Nanobody substitutions against the ATP synthase epsilon chain

An aspartate on a loop of the ATP synthase epsilon chain from Bacilli offers a binder both a negative charge and a hydrogen-bond acceptor. Nearby lie a valine and a strand bearing two phenylalanines. Every structure and outcome here is inferred by computation, and none is observed in an experiment.

Target sequence: MKLKIVSPMGQFFEGEVEGFVINTKEGQQTVLEEHIDCLSFFDYSEISILDAVASDPIFVALGYLHLVQNEANIMAQFASTDAEQAERIFERLNKRKQTESRRSDDKRIF

Starting nanobody: QVQLQESGGGLVQAGGSLRLSCAASGNTRTILGTGWYRQAPGKEREFVAAITWSGKTNYADSVKGRFTISRDNAKNTVYLQMNSLKPEDTAVYYCASNGKYYWGQGTQVTVSS

Computed backbone of the complex, before any changes:
């Protein structure tokens, strides 16, 4: 299946994978070929790529998974292969987002 | 967009060595892993070796101890050092990145007895 991960800094990952595991607000999801279409939001997740060869985990913060017709698109405010960096950035971004949400009173972002 | 180009193939005697190179160009910061595959005439393409951005490696059983994969990030190049070559290693060798998403054009390796 095709997996694409994008952030404001541009395309982070584009590849063909056997599947992946992601933690969303709906819970942990294992996405394989023929998975149903979905739109799922996340605050912070490790993404584990399911492949026959070695792979590193990917870490994403503040975004969503949009799965349509066996194509997975992940949009995130931050993506990295460094767990500690991703956690630090997530905490910074999450605090900023909470402040903006209180000021704007716009709940559609979350 | 990523382009991959293999080089370093050729003719070598059994027991000899070759070093293959896979040079990447384009949006190379999106490459999180690179692997080598090979295809002998009349056979299916098979996995040879892979390396991740963190340096984790994996090898097919048929090449363990003889082949070594490595990476030079400054040159955006992945190498396959092939030692103790056997006639059964004769194939077209392909590099691929991000699973099987980006492919090179292949380089011929021929091992004579």
């Amino acid at each position: 299946m095709k997996l694409k991960i994008v952030s404001p800094m541009g395309q982070f990952f584009e590849g063909e994978v056997e599947g992946f595991v992601i933690n969303t607000k709906e819970g942990q999801q294992t996405v394989l070929e023929e998975h149903i279409d979905c739109l799922s939001f996340f605050d912070y997740s490790e993404i584990s790529i399911l492949d026959a060869v070695a792979s590193d985990p990917i870490f994403v913060a503040l975004g969503y998974l949009h799965l349509v017709q066996n194509e997975a698109n992940i949009m995130a405010q931050f993506a990295s292969t460094d767990a500690e960096q991703a956690e630090r950035i997530f905490e910074r971004l999450n605090k900023r987002k909470q402040t903006e949400s209180r000021r704007s009173d716009d709940k559609r972002i979350f | 967009q990523v382009q991959l180009q293999e080089s370093g193939g050729g003719l070598v005697q059994a027991g000899g060595s070759l070093r293959l190179s896979c040079a990447a160009s384009g949006n190379t910061r999106t490459i999180l892993g690179t692997g080598w595959y090979r295809q002998a005439p009349g056979k299916e393409r098979e996995f040879v070796a892979a390396i991740t951005w963190s340096g984790k490696t994996n090898y097919a059983d048929s090449v363990k101890g003889r082949f070594t994969i490595s990476r030079d990030n400054a040159k955006n190049t992945v190498y396959l050092q092939m030692n103790s070559l056997k006639p059964e290693d004769t194939a077209v060798y392909y590099c691929a990145s991000n699973g099987k998403y980006y492919w090179g054009q292949g380089t011929q390796v021929t091992v004579s007895s």

Numbering runs sequentially along each chain, without an antibody scheme. Substitutions are always in the binder, and target residues are marked as such.

At the start, L32 in CDR1 rests against target F12, F13, I58 and T81. In CDR2, T52 and S54 hydrogen-bond to that aspartate, target D56, and K56 forms a salt bridge with it. Framework F47 and CDR2's A50 cover target V53, while N98 and Y101 in CDR3 lie along target residues 13 to 16.

1. What does S54→Y + N98→D + Y102→F do to the starting design? By the model, it becomes much less likely to bind. S54 loses the small hydroxyl side chain that bonded to target D56, and N98, which bonded to the backbone of target E14, becomes an acid among acids. Y102 only grazed target E14. With no reliable pose for the variant, the cause stays open.

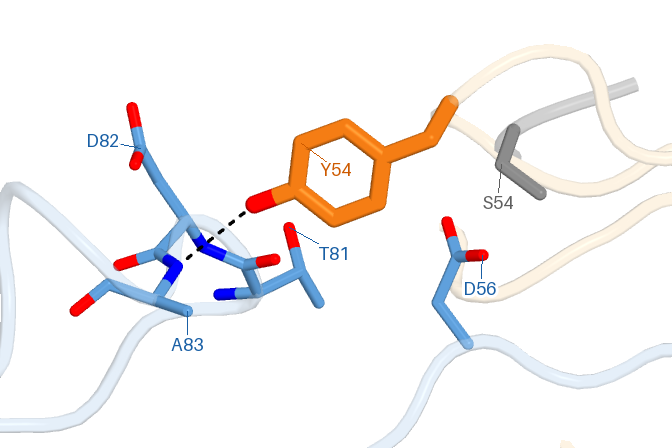
S54→Y near target D56 and T81, with the old side chain gray, the new one orange and target residues blue. Here and below, any dashes link polar atoms that lie close in one sampled model; the text counts only contacts that most of the models share.

2. How does S54→H + Y101→W fare? Predicted binding is far less likely than for the start, and no dependable pose emerges. Histidine may not reproduce serine's bond to target D56, while tryptophan lacks the hydroxyl that tyrosine can offer target E14. Either could be responsible.

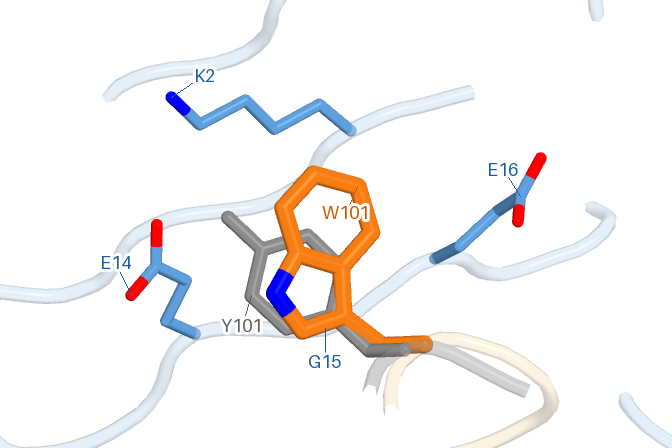
Y101→W beside target K2, E14, G15 and E16.

3. What follows from R29→K + N98→Y + Y101→F? The model rates this variant less likely to bind. R29 in CDR1 had no steady contact, so suspicion falls on CDR3, where N98 loses its amide and Y101 its hydroxyl beside target E14. The pose is too uncertain to confirm this.

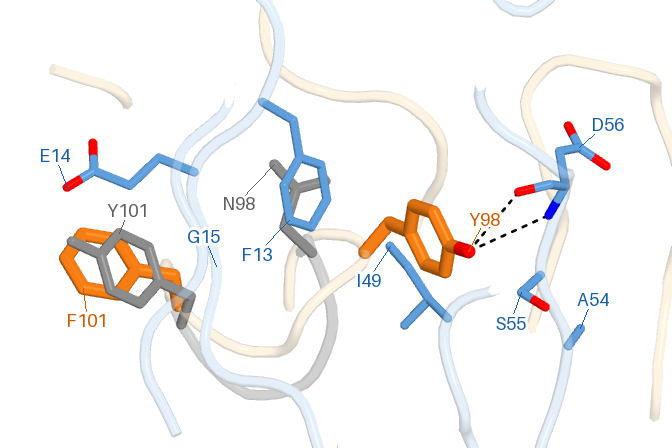
N98→Y + Y101→F near target F13, E14 and G15.

4. Where does L32→V + S54→K + Y101→G lead? Binding becomes less likely in the prediction, again without a trustworthy pose. Valine has less reach toward target F12 and F13, and glycine removes the ring lying along target E14 to E16. Lysine could pair with target D56, but any such benefit falls short.

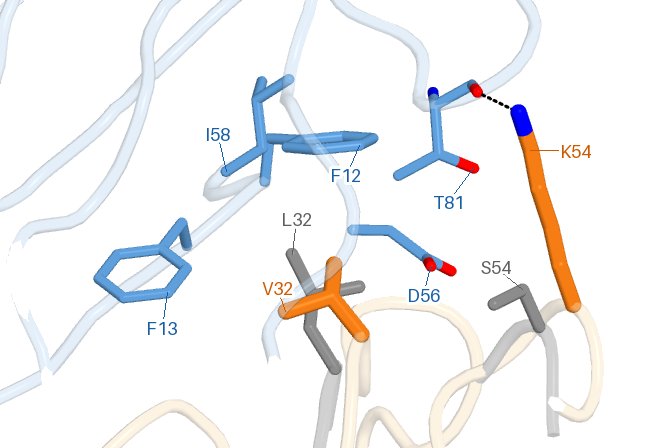
L32→V + S54→K near target F12, F13 and D56.

5. What is the effect of L32→F + K100→R? The model finds the variant more likely to bind, and it becomes the best design so far. F32 keeps leucine's contacts with target F12, F13 and T81, though not I58, and brings an aromatic ring to an aromatic patch. K100 only brushed target E16, whereas R100 bonds to it backbone to backbone and forms a salt bridge with target D51. Either substitution could supply the gain.

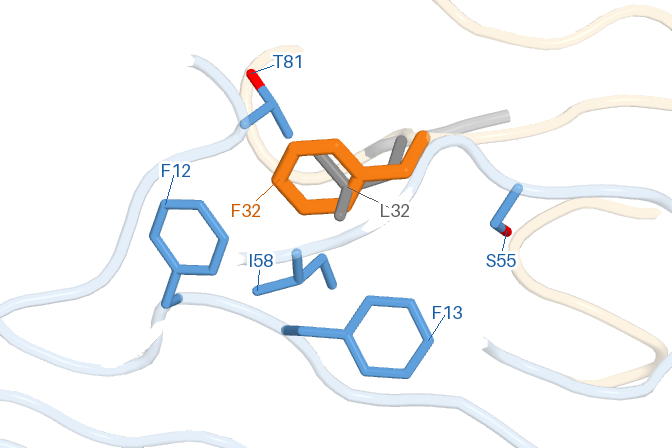
L32→F among target F12, F13, I58 and T81.

6. How does this design respond to G33→A + Y101→F? It is predicted to be less likely to bind. F101 retains tyrosine's packing but loses the hydrogen bond to target E14, and A33 in CDR1 only skims target A54. Binder N58 gains a hold on target V53, while framework Y37 and F47 lose contact with target V53 and A52, respectively. The added methyl group may disturb how that loop sits.

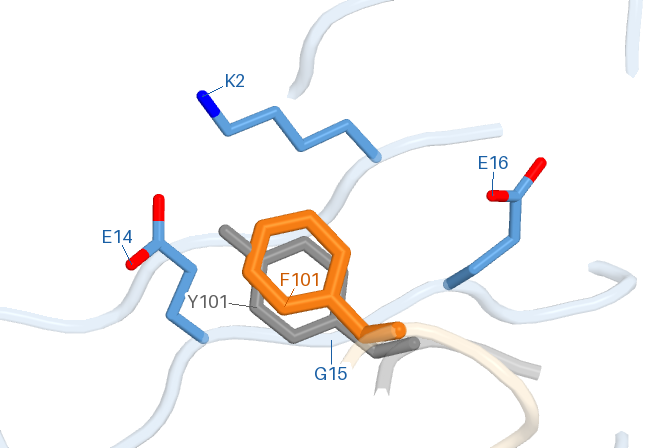
Y101→F against target K2, E14, G15 and E16.

7. What comes of T30→S + F32→L + Y101→A? By the model, binding is less likely than for the round 5 design. L32 regains target I58 but loses F12, which S30 in CDR1 merely grazes. A101 keeps only target G15 of tyrosine's partners. Thinner packing plausibly explains the decline, although R100 now rests on target E16.

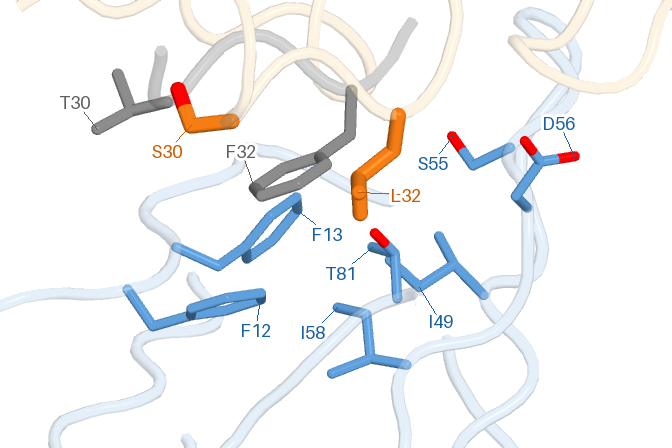
F32→L + T30→S near target F12, F13 and I58.

8. What happens with W53→R + Y101→L? Modelled binding becomes more likely, making this the best design so far. L101 still covers target E14, G15 and E16, without reaching K2 or bonding to E14, so tyrosine is dispensable. W53 lay against target D56 and T81, which R53 only brushes. The contacts do not explain the gain.

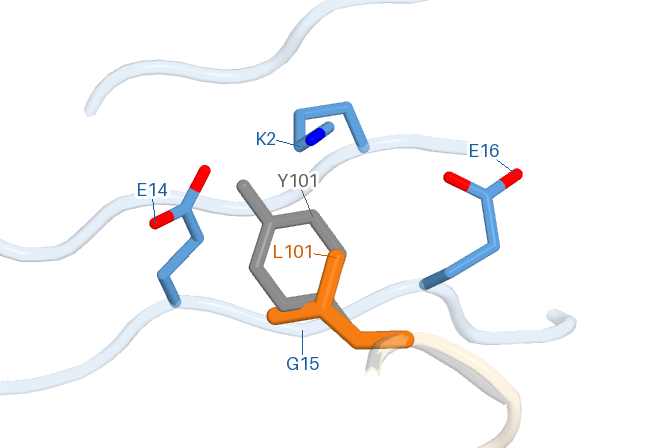
Y101→L beside target E14, G15 and E16.

9. What does G35→V + T52→M + R100→I do? The variant is much less likely to bind, by the model, and its pose shifts. M52 lies against target D56 without threonine's hydrogen bond. I100 gives up the salt bridge to target D51 and moves its backbone bond from target E16 to E14. V35 makes no steady contact, and binder Y37 and A50 leave target V53. New hydrogen bonds to target F12, D56 and T81 apparently fail to compensate.

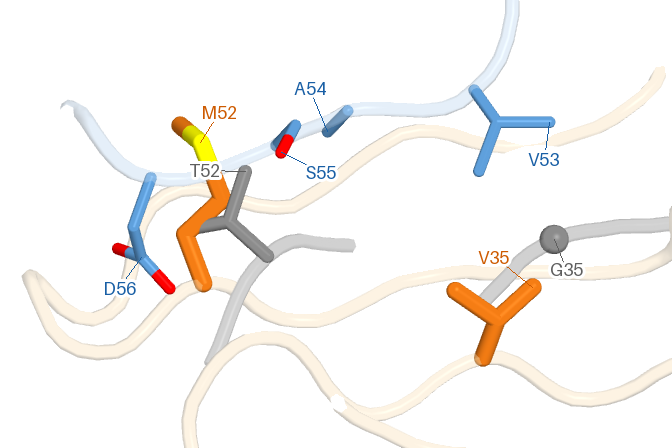
T52→M + G35→V along target V53 to D56.

10. How does T52→N + S54→V turn out? The model judges it less likely to bind than the round 8 design. N52 preserves a hydrogen bond to target D56 but loses the packing on target A54 and S55. V54 has no hydroxyl, and serine's bonds to target D56 disappear. Binder F47 also leaves target V53, suggesting a looser grip on the whole loop.

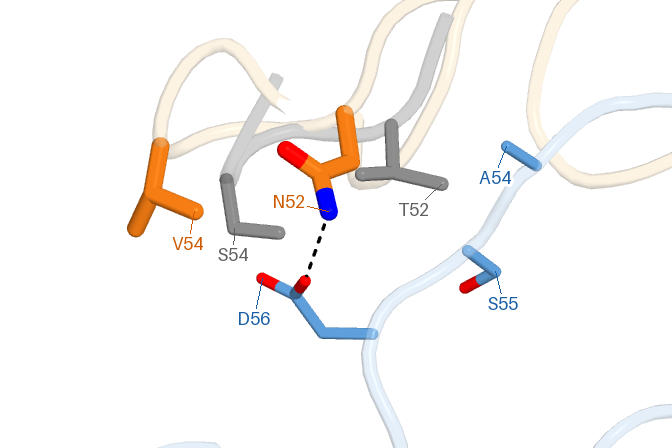
T52→N + S54→V beside target A54, S55 and D56.

11. What is the result of G35→M + N98→H? Predicted binding is far less likely, with no credible pose. Methionine adds bulk where G35 lightly touched target V53. Histidine replaces an asparagine that rested on target F13 and bonded to the backbone of target E14, a fit that a ring may struggle to copy.

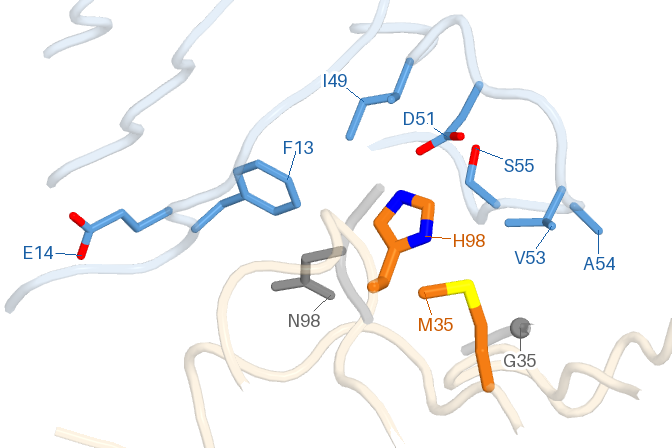
N98→H + G35→M near target F13, E14 and V53.

12. Where does F32→R + T52→V + G99→L leave the design? It is much less likely to bind, according to the model. Arginine brings charge to the patch at target F12 and F13, and valine removes the hydroxyl facing target D56. Leucine may crowd the backbone bond between CDR3's G99 and target V53. Without a reliable pose, these remain hypotheses.

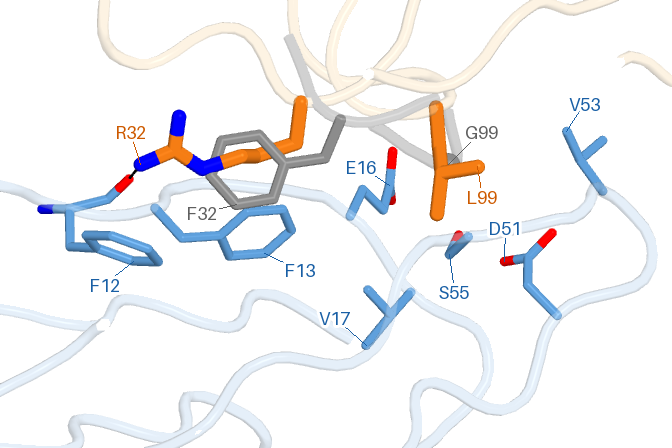
F32→R + G99→L near target F12, F13 and V53.

13. What changes with G35→A + G99→T + R100→L? The modelled likelihood of binding falls sharply. A35, like glycine, just touches target V53. T99 exchanges the backbone bond to target V53 for a bond to the backbone of target E16, and L100 loses arginine's contacts with target E16 and D51. Framework Y37 and F47 also lose packing on the target loop, so the damage may be spread out.

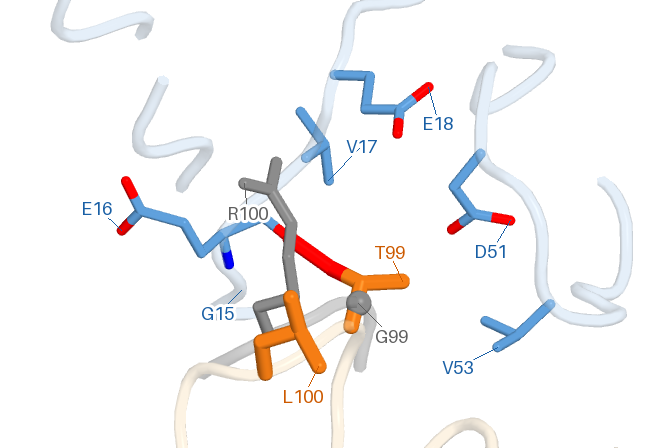
G99→T + R100→L near target E16, D51 and V53.

14. How does G33→P + T52→I perform? This variant is far less likely to bind in the model and has no convincing pose. Proline constrains the backbone and removes its NH where G33 skirted target V53 to S55. Isoleucine cannot offer target D56 threonine's hydroxyl. Both could contribute.

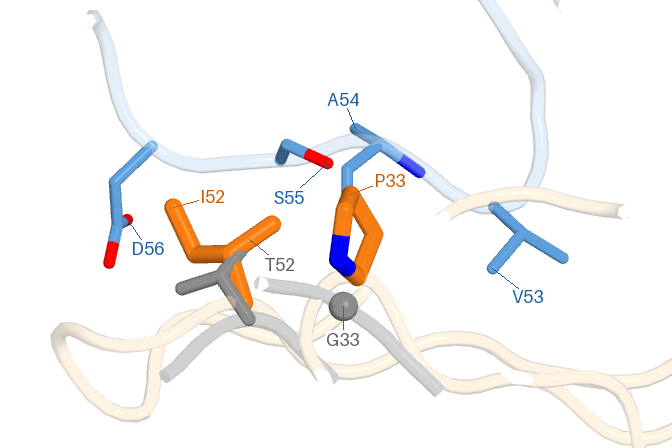
T52→I + G33→P near target V53 to D56, with the variant laid onto the earlier design's pose.

15. What does A50→L + S54→H bring? Binding is predicted to be much less likely, and the pose is unresolved. Leucine may overfill the space where A50 meets target V53. Histidine, as in round 2, replaces the serine bonded to target D56, but neither round isolates it.

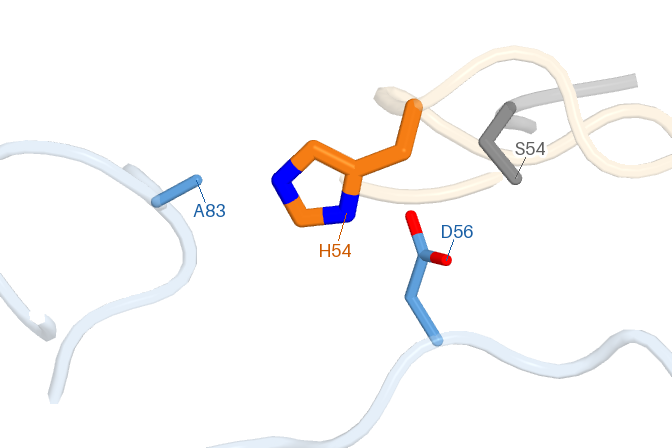
S54→H near target D56 and A83.

16. What follows from F32→L + T52→S + L101→E? The model finds it about as likely to bind, and the round 8 design stays. L32 trades target F12 for I58, and S52 keeps the hydrogen bond to target D56 with less packing. E101 forms a salt bridge with target K2 and bonds to the backbone of target E16, but sits near the like charges of target E14 and E16. Gains and losses may cancel.

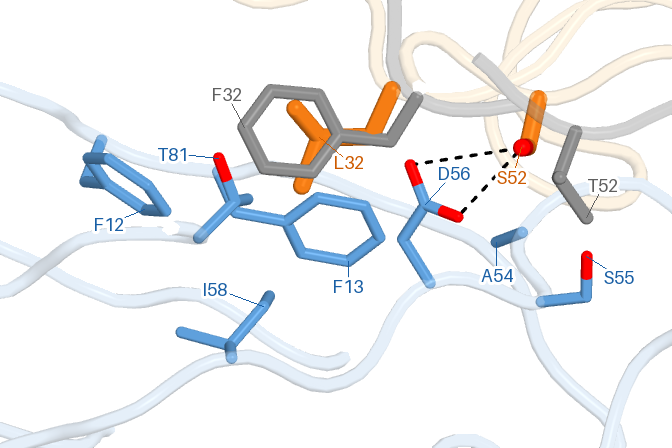
F32→L + T52→S near target F12, F13, D56 and I58.

17. How does G35→K + R53→D + R100→G fare? By the model it is more likely to bind, and it is carried forward with a shifted pose. K35 lies against target V53, which glycine only grazed. D53 hydrogen-bonds to target T81 and, through a backbone bond, to target D56, despite their like charges. G100 gives up the salt bridge and pairs with the backbone of target E14. Binder F32 and G33 gain target D56, and N58 gains target V53 as Y37 and A50 leave it. Round 9 made several of the same exchanges, so the new side chains may suit this arrangement better, though none can be credited alone.

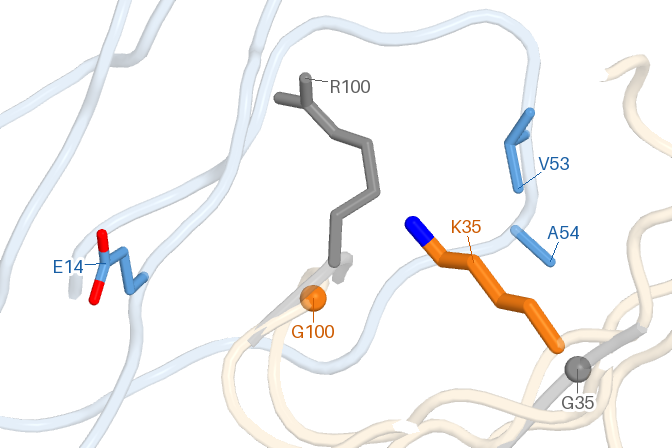
R100→G + G35→K near target E14, V53 and A54, with the old binder laid onto the new pose.

The best design overall comes from round 17. It differs from the start by L32→F + G35→K + W53→D + K100→G + Y101→L, has a confidently predicted interface, and is far more likely to bind, by the model.

Final nanobody: QVQLQESGGGLVQAGGSLRLSCAASGNTRTIFGTKWYRQAPGKEREFVAAITDSGKTNYADSVKGRFTISRDNAKNTVYLQMNSLKPEDTAVYYCASNGGLYWGQGTQVTVSS

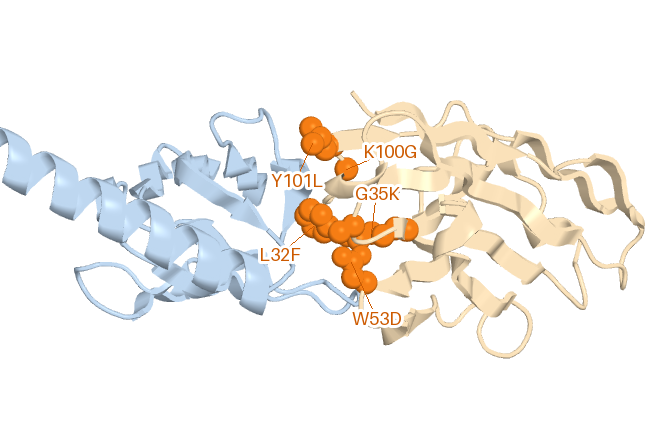
The final complex, with the target pale blue, the binder pale orange and side chains that differ from the start as orange spheres.

The predictions favor a hydrophobic side chain at binder position 32 against target F12, F13 and I58, with phenylalanine in the best design and leucine tolerated in one combination. Along the target's strand, they favor N98 and backbone pairing from G100 and L101 to target E14. Position 101 seems to need enough side chain to lie along the strand, but not an aromatic ring.

On the target's loop, they favor covering V53 with binder K35, F47 and N58, and meeting D56 with hydrogen bonds, including one from binder G33. Small hydroxyl side chains suit binder positions 52 and 54, although S54 is not a main contact in the final pose. Position 53 accepts polar residues of either charge.

The predictions discourage replacing G33, S54, N98 or G99, enlarging A50, putting arginine at 32, and placing purely hydrophobic residues at 35, 52 or 100. Since every substitution came with others, these preferences are inferred from combinations.